# Editing a minibinder against a fungal gamma-glutamylcyclotransferase

The starting design was a 94-residue minibinder, with four helices and a long strand, wrapped around a putative gamma-glutamylcyclotransferase from Agaricales. Every structure and binding outcome here came from computation, with no experiment behind it.

Target sequence: MSTKKGTSQPRPLFLYGTLCVMPLLARALTGDSRKTREVETLVQAAYVKGYSRFSLYGKDYPAVIKHADTSVVDGLLLWPRNHSQRTKLDDFEGENGEVIDADMYLWDGDHDAVSKDGWDLHTFIQERLDDWLELFGGMELVGDDDKD

Starting binder: MEELLKAVIAFLERRVAAEAGTPEGARLARMLRIARKMLAAVQAYGPPRTPDERVRFLARHEQGNTKKVVVRVEVLELGPEEFRELLRRIAGLQ

The binder's strand, T66 to V75, slotted into the target's sheet through backbone hydrogen bonds. Its third helix lay against target A28, L29 and Y105, and its fourth against target M22, E40 and A45. The first two helices touched the target around D60, L135 and M139. This design was the first lead, and each variant was built on the current lead and compared with it.

## N65->P/T66->H

Binder N65 made backbone hydrogen bonds with target D108 and G109, while T66 rested on target Y105 and L106. The variant was predicted to associate less readily than the current lead.

H66 added contact with target W107, but P65 lost the bond to target G109. Proline has no backbone NH to donate, which may have frayed the entrance to the strand.

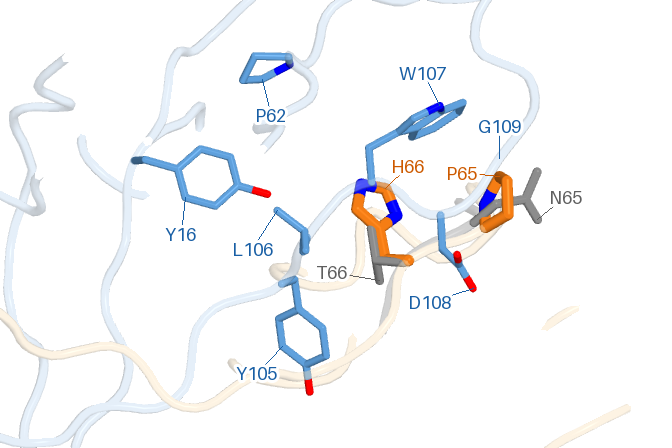
N65->P/T66->H near target W107, D108 and G109, with old side chains gray, new ones orange and target residues blue. Only one of the repeated predictions is pictured each time, with dashes for its possible hydrogen bonds; some don't hold up in repeat predictions, and the text doesn't count them.

## V71->W/G92->E

Binder V71 nestled among target V48, Y51 and M104, and G92 grazed target I125. The substitutions sharply reduced predicted affinity.

No reliable pose emerged. Tryptophan was plausibly too large for the valine's space, though the glutamate may also have contributed.

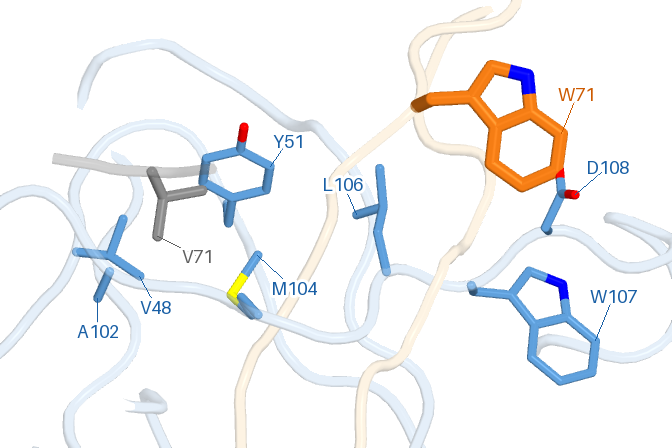
V71->W laid onto the earlier pose, among target V48, Y51 and M104.

## K68->H/E77->W

Binder K68 lay against target D103 and Y105, and E77 against target N96. In the calculations, the edits appeared to compromise binding.

The variant's placement was uncertain, so contacts could not explain the decline.

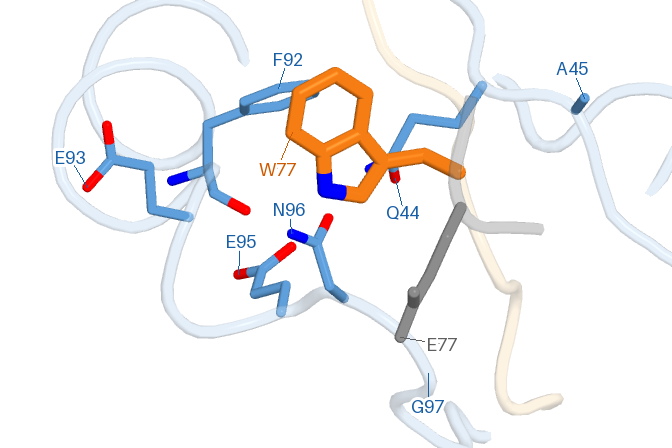
E77->W overlaid on the earlier pose, near target Q44, E95 and N96.

## R60->H/R72->V/V73->L

Binder R60 touched target Y105, R72 touched target V99, and V73 sat among target F14, L77 and A102. The variant's affinity was estimated to be lower than the current lead's.

Leucine may have crowded the sheet, but three edits and no dependable structure left the cause open.

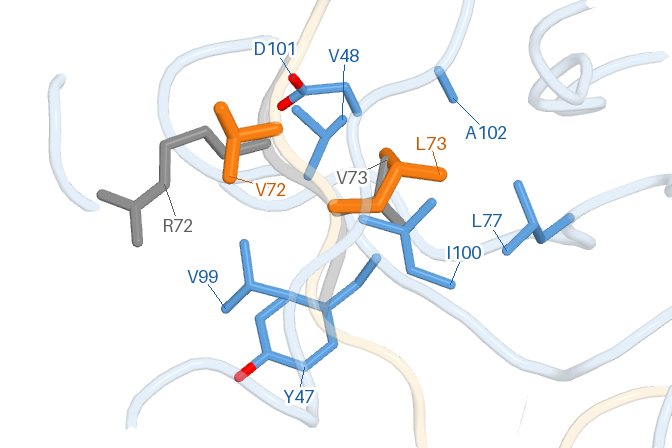
R72->V/V73->L beside target L77, V99 and A102.

## V55->L/R84->K

Binder V55 fitted among target L25, A28, L29 and L78, while R84 sat near the like charge of target R37. The computed verdict was an impaired binder.

The pose was unresolved. Since lysine preserved the positive charge, extra bulk at position 55 was a reasonable suspect.

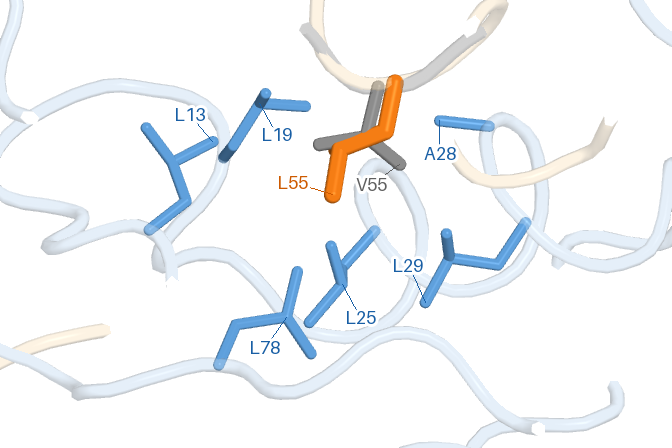
V55->L among target L25, A28, L29 and L78.

## A59->S/L87->F

Binder A59 rested on target Y105, and L87 on target M22 and E40. This design was expected to associate less readily than the current lead, still the starting sequence.

Its contacts could not be assigned reliably. Either added polarity at 59 or a bulky ring at 87 might have spoiled the fit.

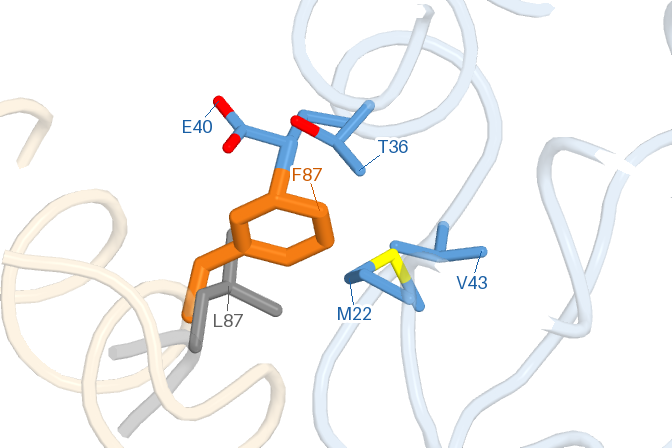
L87->F near target M22, E40 and V43.

## L4->H/F11->R

In the binder's first helix, L4 touched target V142 and F11 had no consistent partner. The substitutions greatly enhanced predicted affinity, and this design became the current lead.

H4 hydrogen-bonded to the backbone of target E134 and lay against target G137 and G138. R11 formed a salt bridge with target E134, and the unchanged binder R15 gained one with target D131. Together, the polar replacements probably suited this acidic stretch better than hydrophobic side chains had.

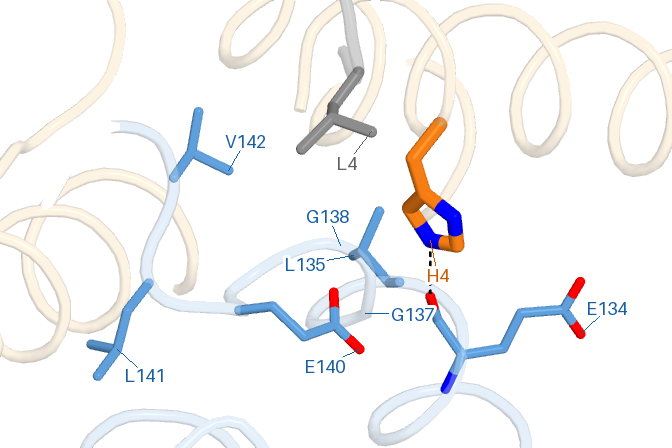
L4->H beside target E134, G137, G138 and V142.

## E62->W/Q63->S

In the loop before the binder's strand, E62 hydrogen-bonded to target T18 and Y61, and Q63 to target Y16 and the backbone of P62. The edits appeared to weaken modelled binding.

W62 spread onto target L24, F124 and F136, but S63 lost the glutamine's hydrogen bonds. The added hydrophobic contact may not have repaid that loss.

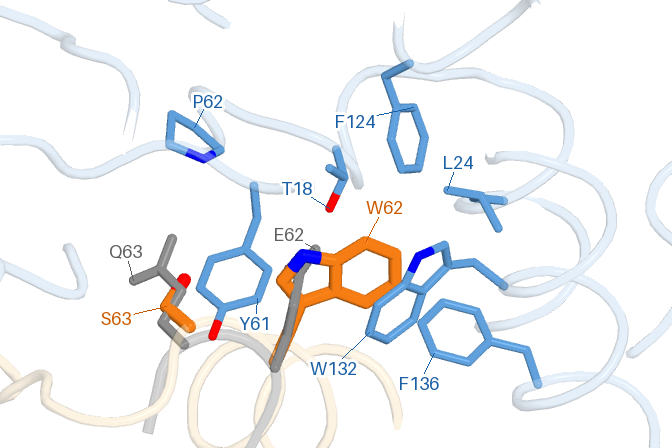
E62->W/Q63->S near target T18, Y61, W132 and F136.

## R60->M/L78->M/L87->W

Binder R60 touched target Y105, L78 touched target A45, and L87 lay on target E40 and L76. Estimated affinity fell below that of the current lead.

M78 kept its partner, but M60 had no lasting one. W87 shifted to target C20, V21 and M22, while binder L86 and I90 lost contacts, suggesting that the large ring disturbed the fourth helix.

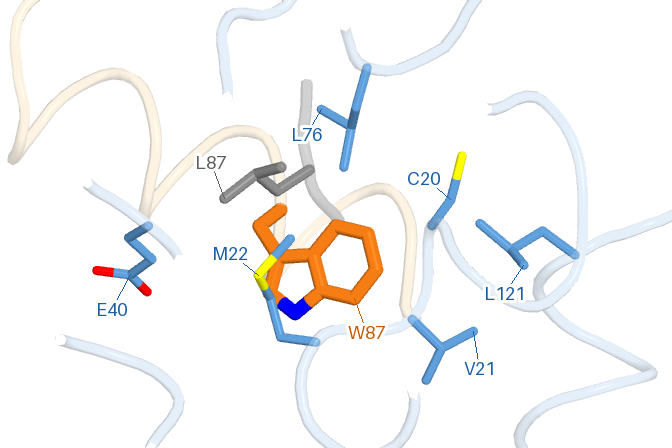
L87->W beside target C20, V21 and M22.

## A59->E/N65->A

Binder A59 sat against target Y105, and N65 against target W107 and G109. The prediction was a severely impaired binder.

A65 preserved the backbone bonds to target D108 and G109, and E59 still touched target Y105, so the local contacts explained little. Putting a longer, charged side chain in alanine's place may have been costly.

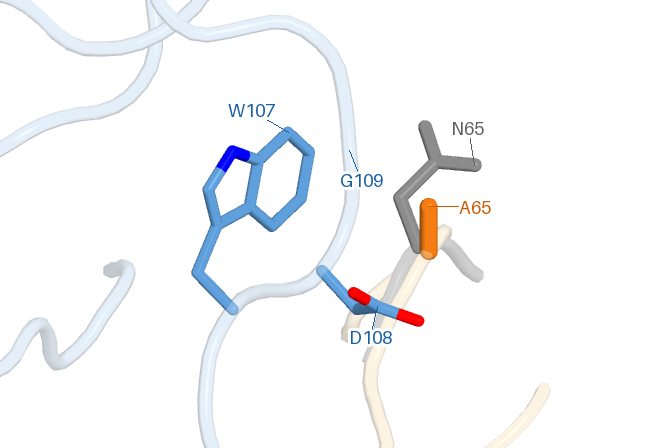
N65->A beside target W107, D108 and G109.

## R30->D/L86->Y

Binder R30 hydrogen-bonded to the backbone of target G58 and leaned on target K59, while L86 touched target A45. The variant was predicted to associate far more readily than the current lead, and both edits were carried forward.

D30 formed a salt bridge with target K59 and a hydrogen bond with target Y61. Y86 extended onto target G75 and L76 and hydrogen-bonded to the target backbone at A46 and G75. Either edit could have driven the gain: one matched a lysine with an opposite charge, and the other combined ring packing with a hydroxyl.

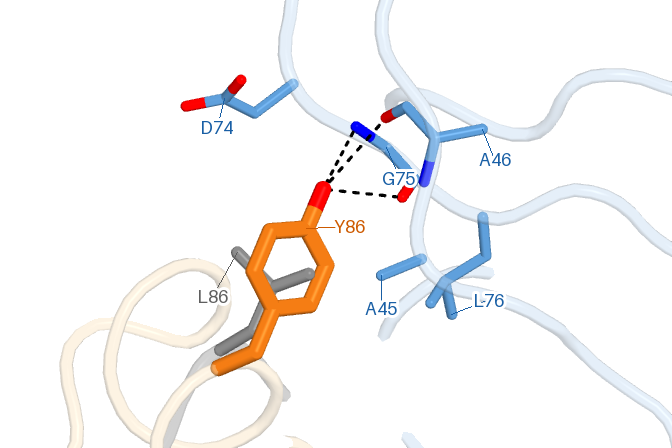
L86->Y against target A45, A46, G75 and L76.

## R54->Y/L76->F/L93->K

Binder R54 hydrogen-bonded to the target backbone at A28 and L29. Binder L76 lay on target A45 and Y47, and L93 brushed target H122. The substitutions were roughly neutral for predicted affinity and were not kept.

Y54 bonded to the backbone of target F136 instead, F76 added contact with target A46, and K93 had no regular partner. The design seemed to trade interactions for others of similar worth.

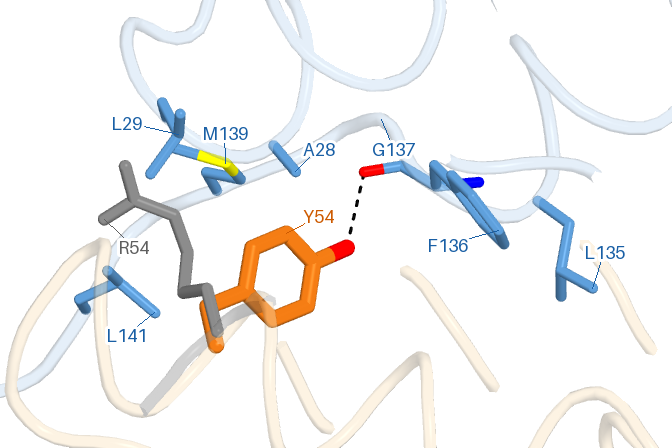
R54->Y near target A28, F136, M139 and L141.

## D30->W/R54->V/L87->W

Binder D30 paired with target K59, R54 bonded to target A28 and L29, and L87 touched target M22, E40 and L76. In the model, these edits appeared to compromise binding severely.

W30 lost the salt bridge and the hydrogen bond to target Y61. V54 touched target F136, M139 and L141 but offered no side-chain hydrogen bond, and W87 again turned toward target V21. Lost polar anchors and excess bulk were both plausible causes.

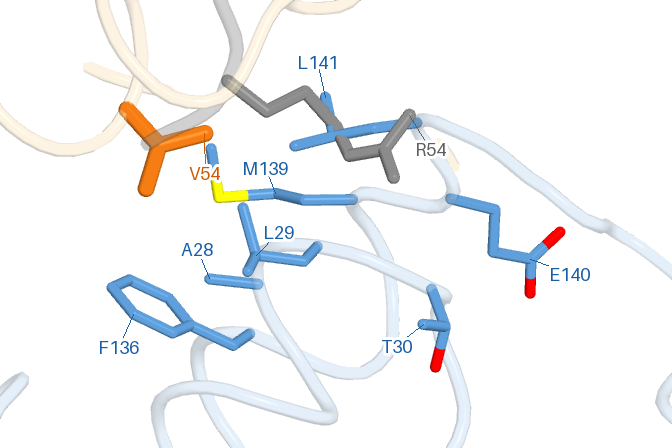
R54->V near target A28, L29, F136 and M139.

## R60->E/E62->A/L76->K

Binder R60 touched target Y105, E62 by now lacked a consistent partner, and binder L76 rested on target A45 and Y47. The variant's affinity was estimated to be higher than that of the current lead, which it replaced.

E60 stayed on target Y105, A62 met target F136, and K76 kept the leucine's contacts while adding a salt bridge to target D74. That charge pair probably helped, as might removing an unpaired glutamate near a hydrophobic patch.

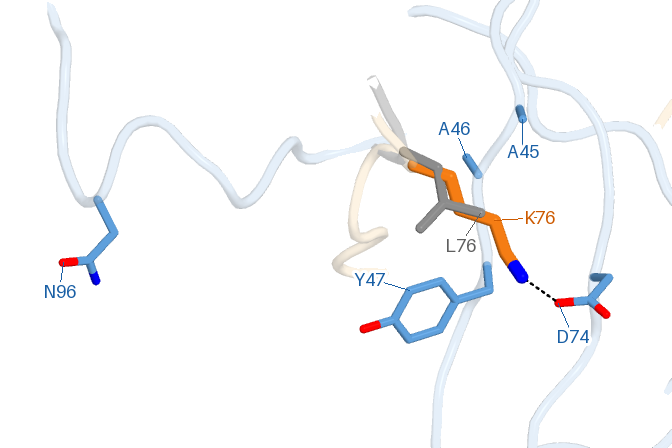
L76->K beside target A45, Y47 and D74.

## N65->A/E74->A

Binder N65 made backbone bonds with target D108 and G109. E74 bonded to target Y47 through both backbone and side chain, and formed a salt bridge with target K49. The computed verdict was an equivalent binder, so the current lead stayed.

Both alanines retained the backbone bonds, although the salt bridge and side-chain hydrogen bond disappeared. These positions seemed to rely mainly on their backbones, which also pointed to A59->E as the likelier problem in A59->E/N65->A.

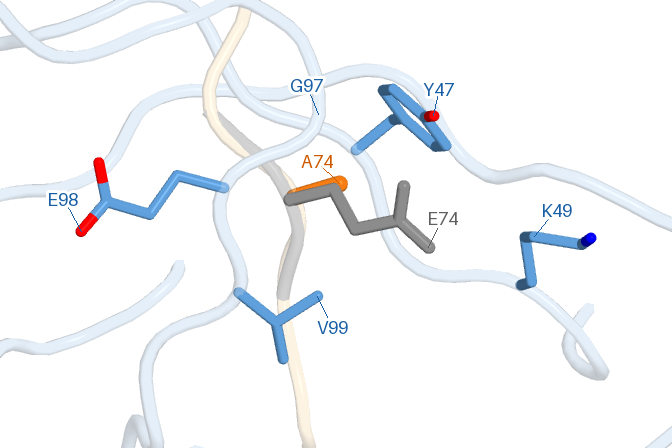
E74->A near target Y47, K49 and G97.

## The design with L4->H/F11->R/R30->D/R60->E/E62->A/L76->K/L86->Y

The best design overall carried these seven edits and was predicted to bind far better than the start, with a confidently modelled interface.

Final binder: MEEHLKAVIARLERRVAAEAGTPEGARLADMLRIARKMLAAVQAYGPPRTPDERVRFLAEHAQGNTKKVVVRVEVKELGPEEFREYLRRIAGLQ

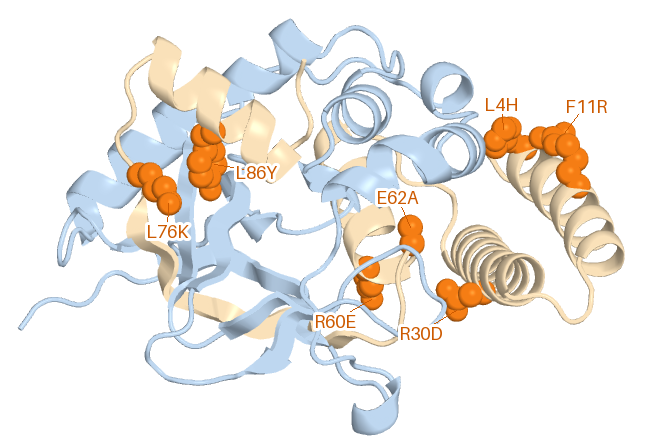
The final complex, with the target pale blue, the binder pale orange and side chains that differ from the start as orange spheres.

## What this target wants from a binder

The predictions favored a binder strand paired with the target's sheet, keeping compact valines at 69, 71 and 73. The best design also retained V55 and A59 for packing, and R54 and Q63 for hydrogen bonds.

Around that core, they favored complementary charges: binder R11 and R15 facing target E134 and D131, binder D30 facing target K59, and binder K76 facing target D74. Binder H4 and Y86 combined packing with hydrogen bonds to the target's backbone, while a small side chain suited position 62. Because the edits came in groups, these individual roles remained inferences.

The predictions disfavored designs with extra bulk at binder positions 55, 71, 73 or 87, a polar or charged residue at 59, proline at 65, or tryptophan at 30 or 62. Alanine appeared acceptable at 65 and 74, where the backbone pairing survived.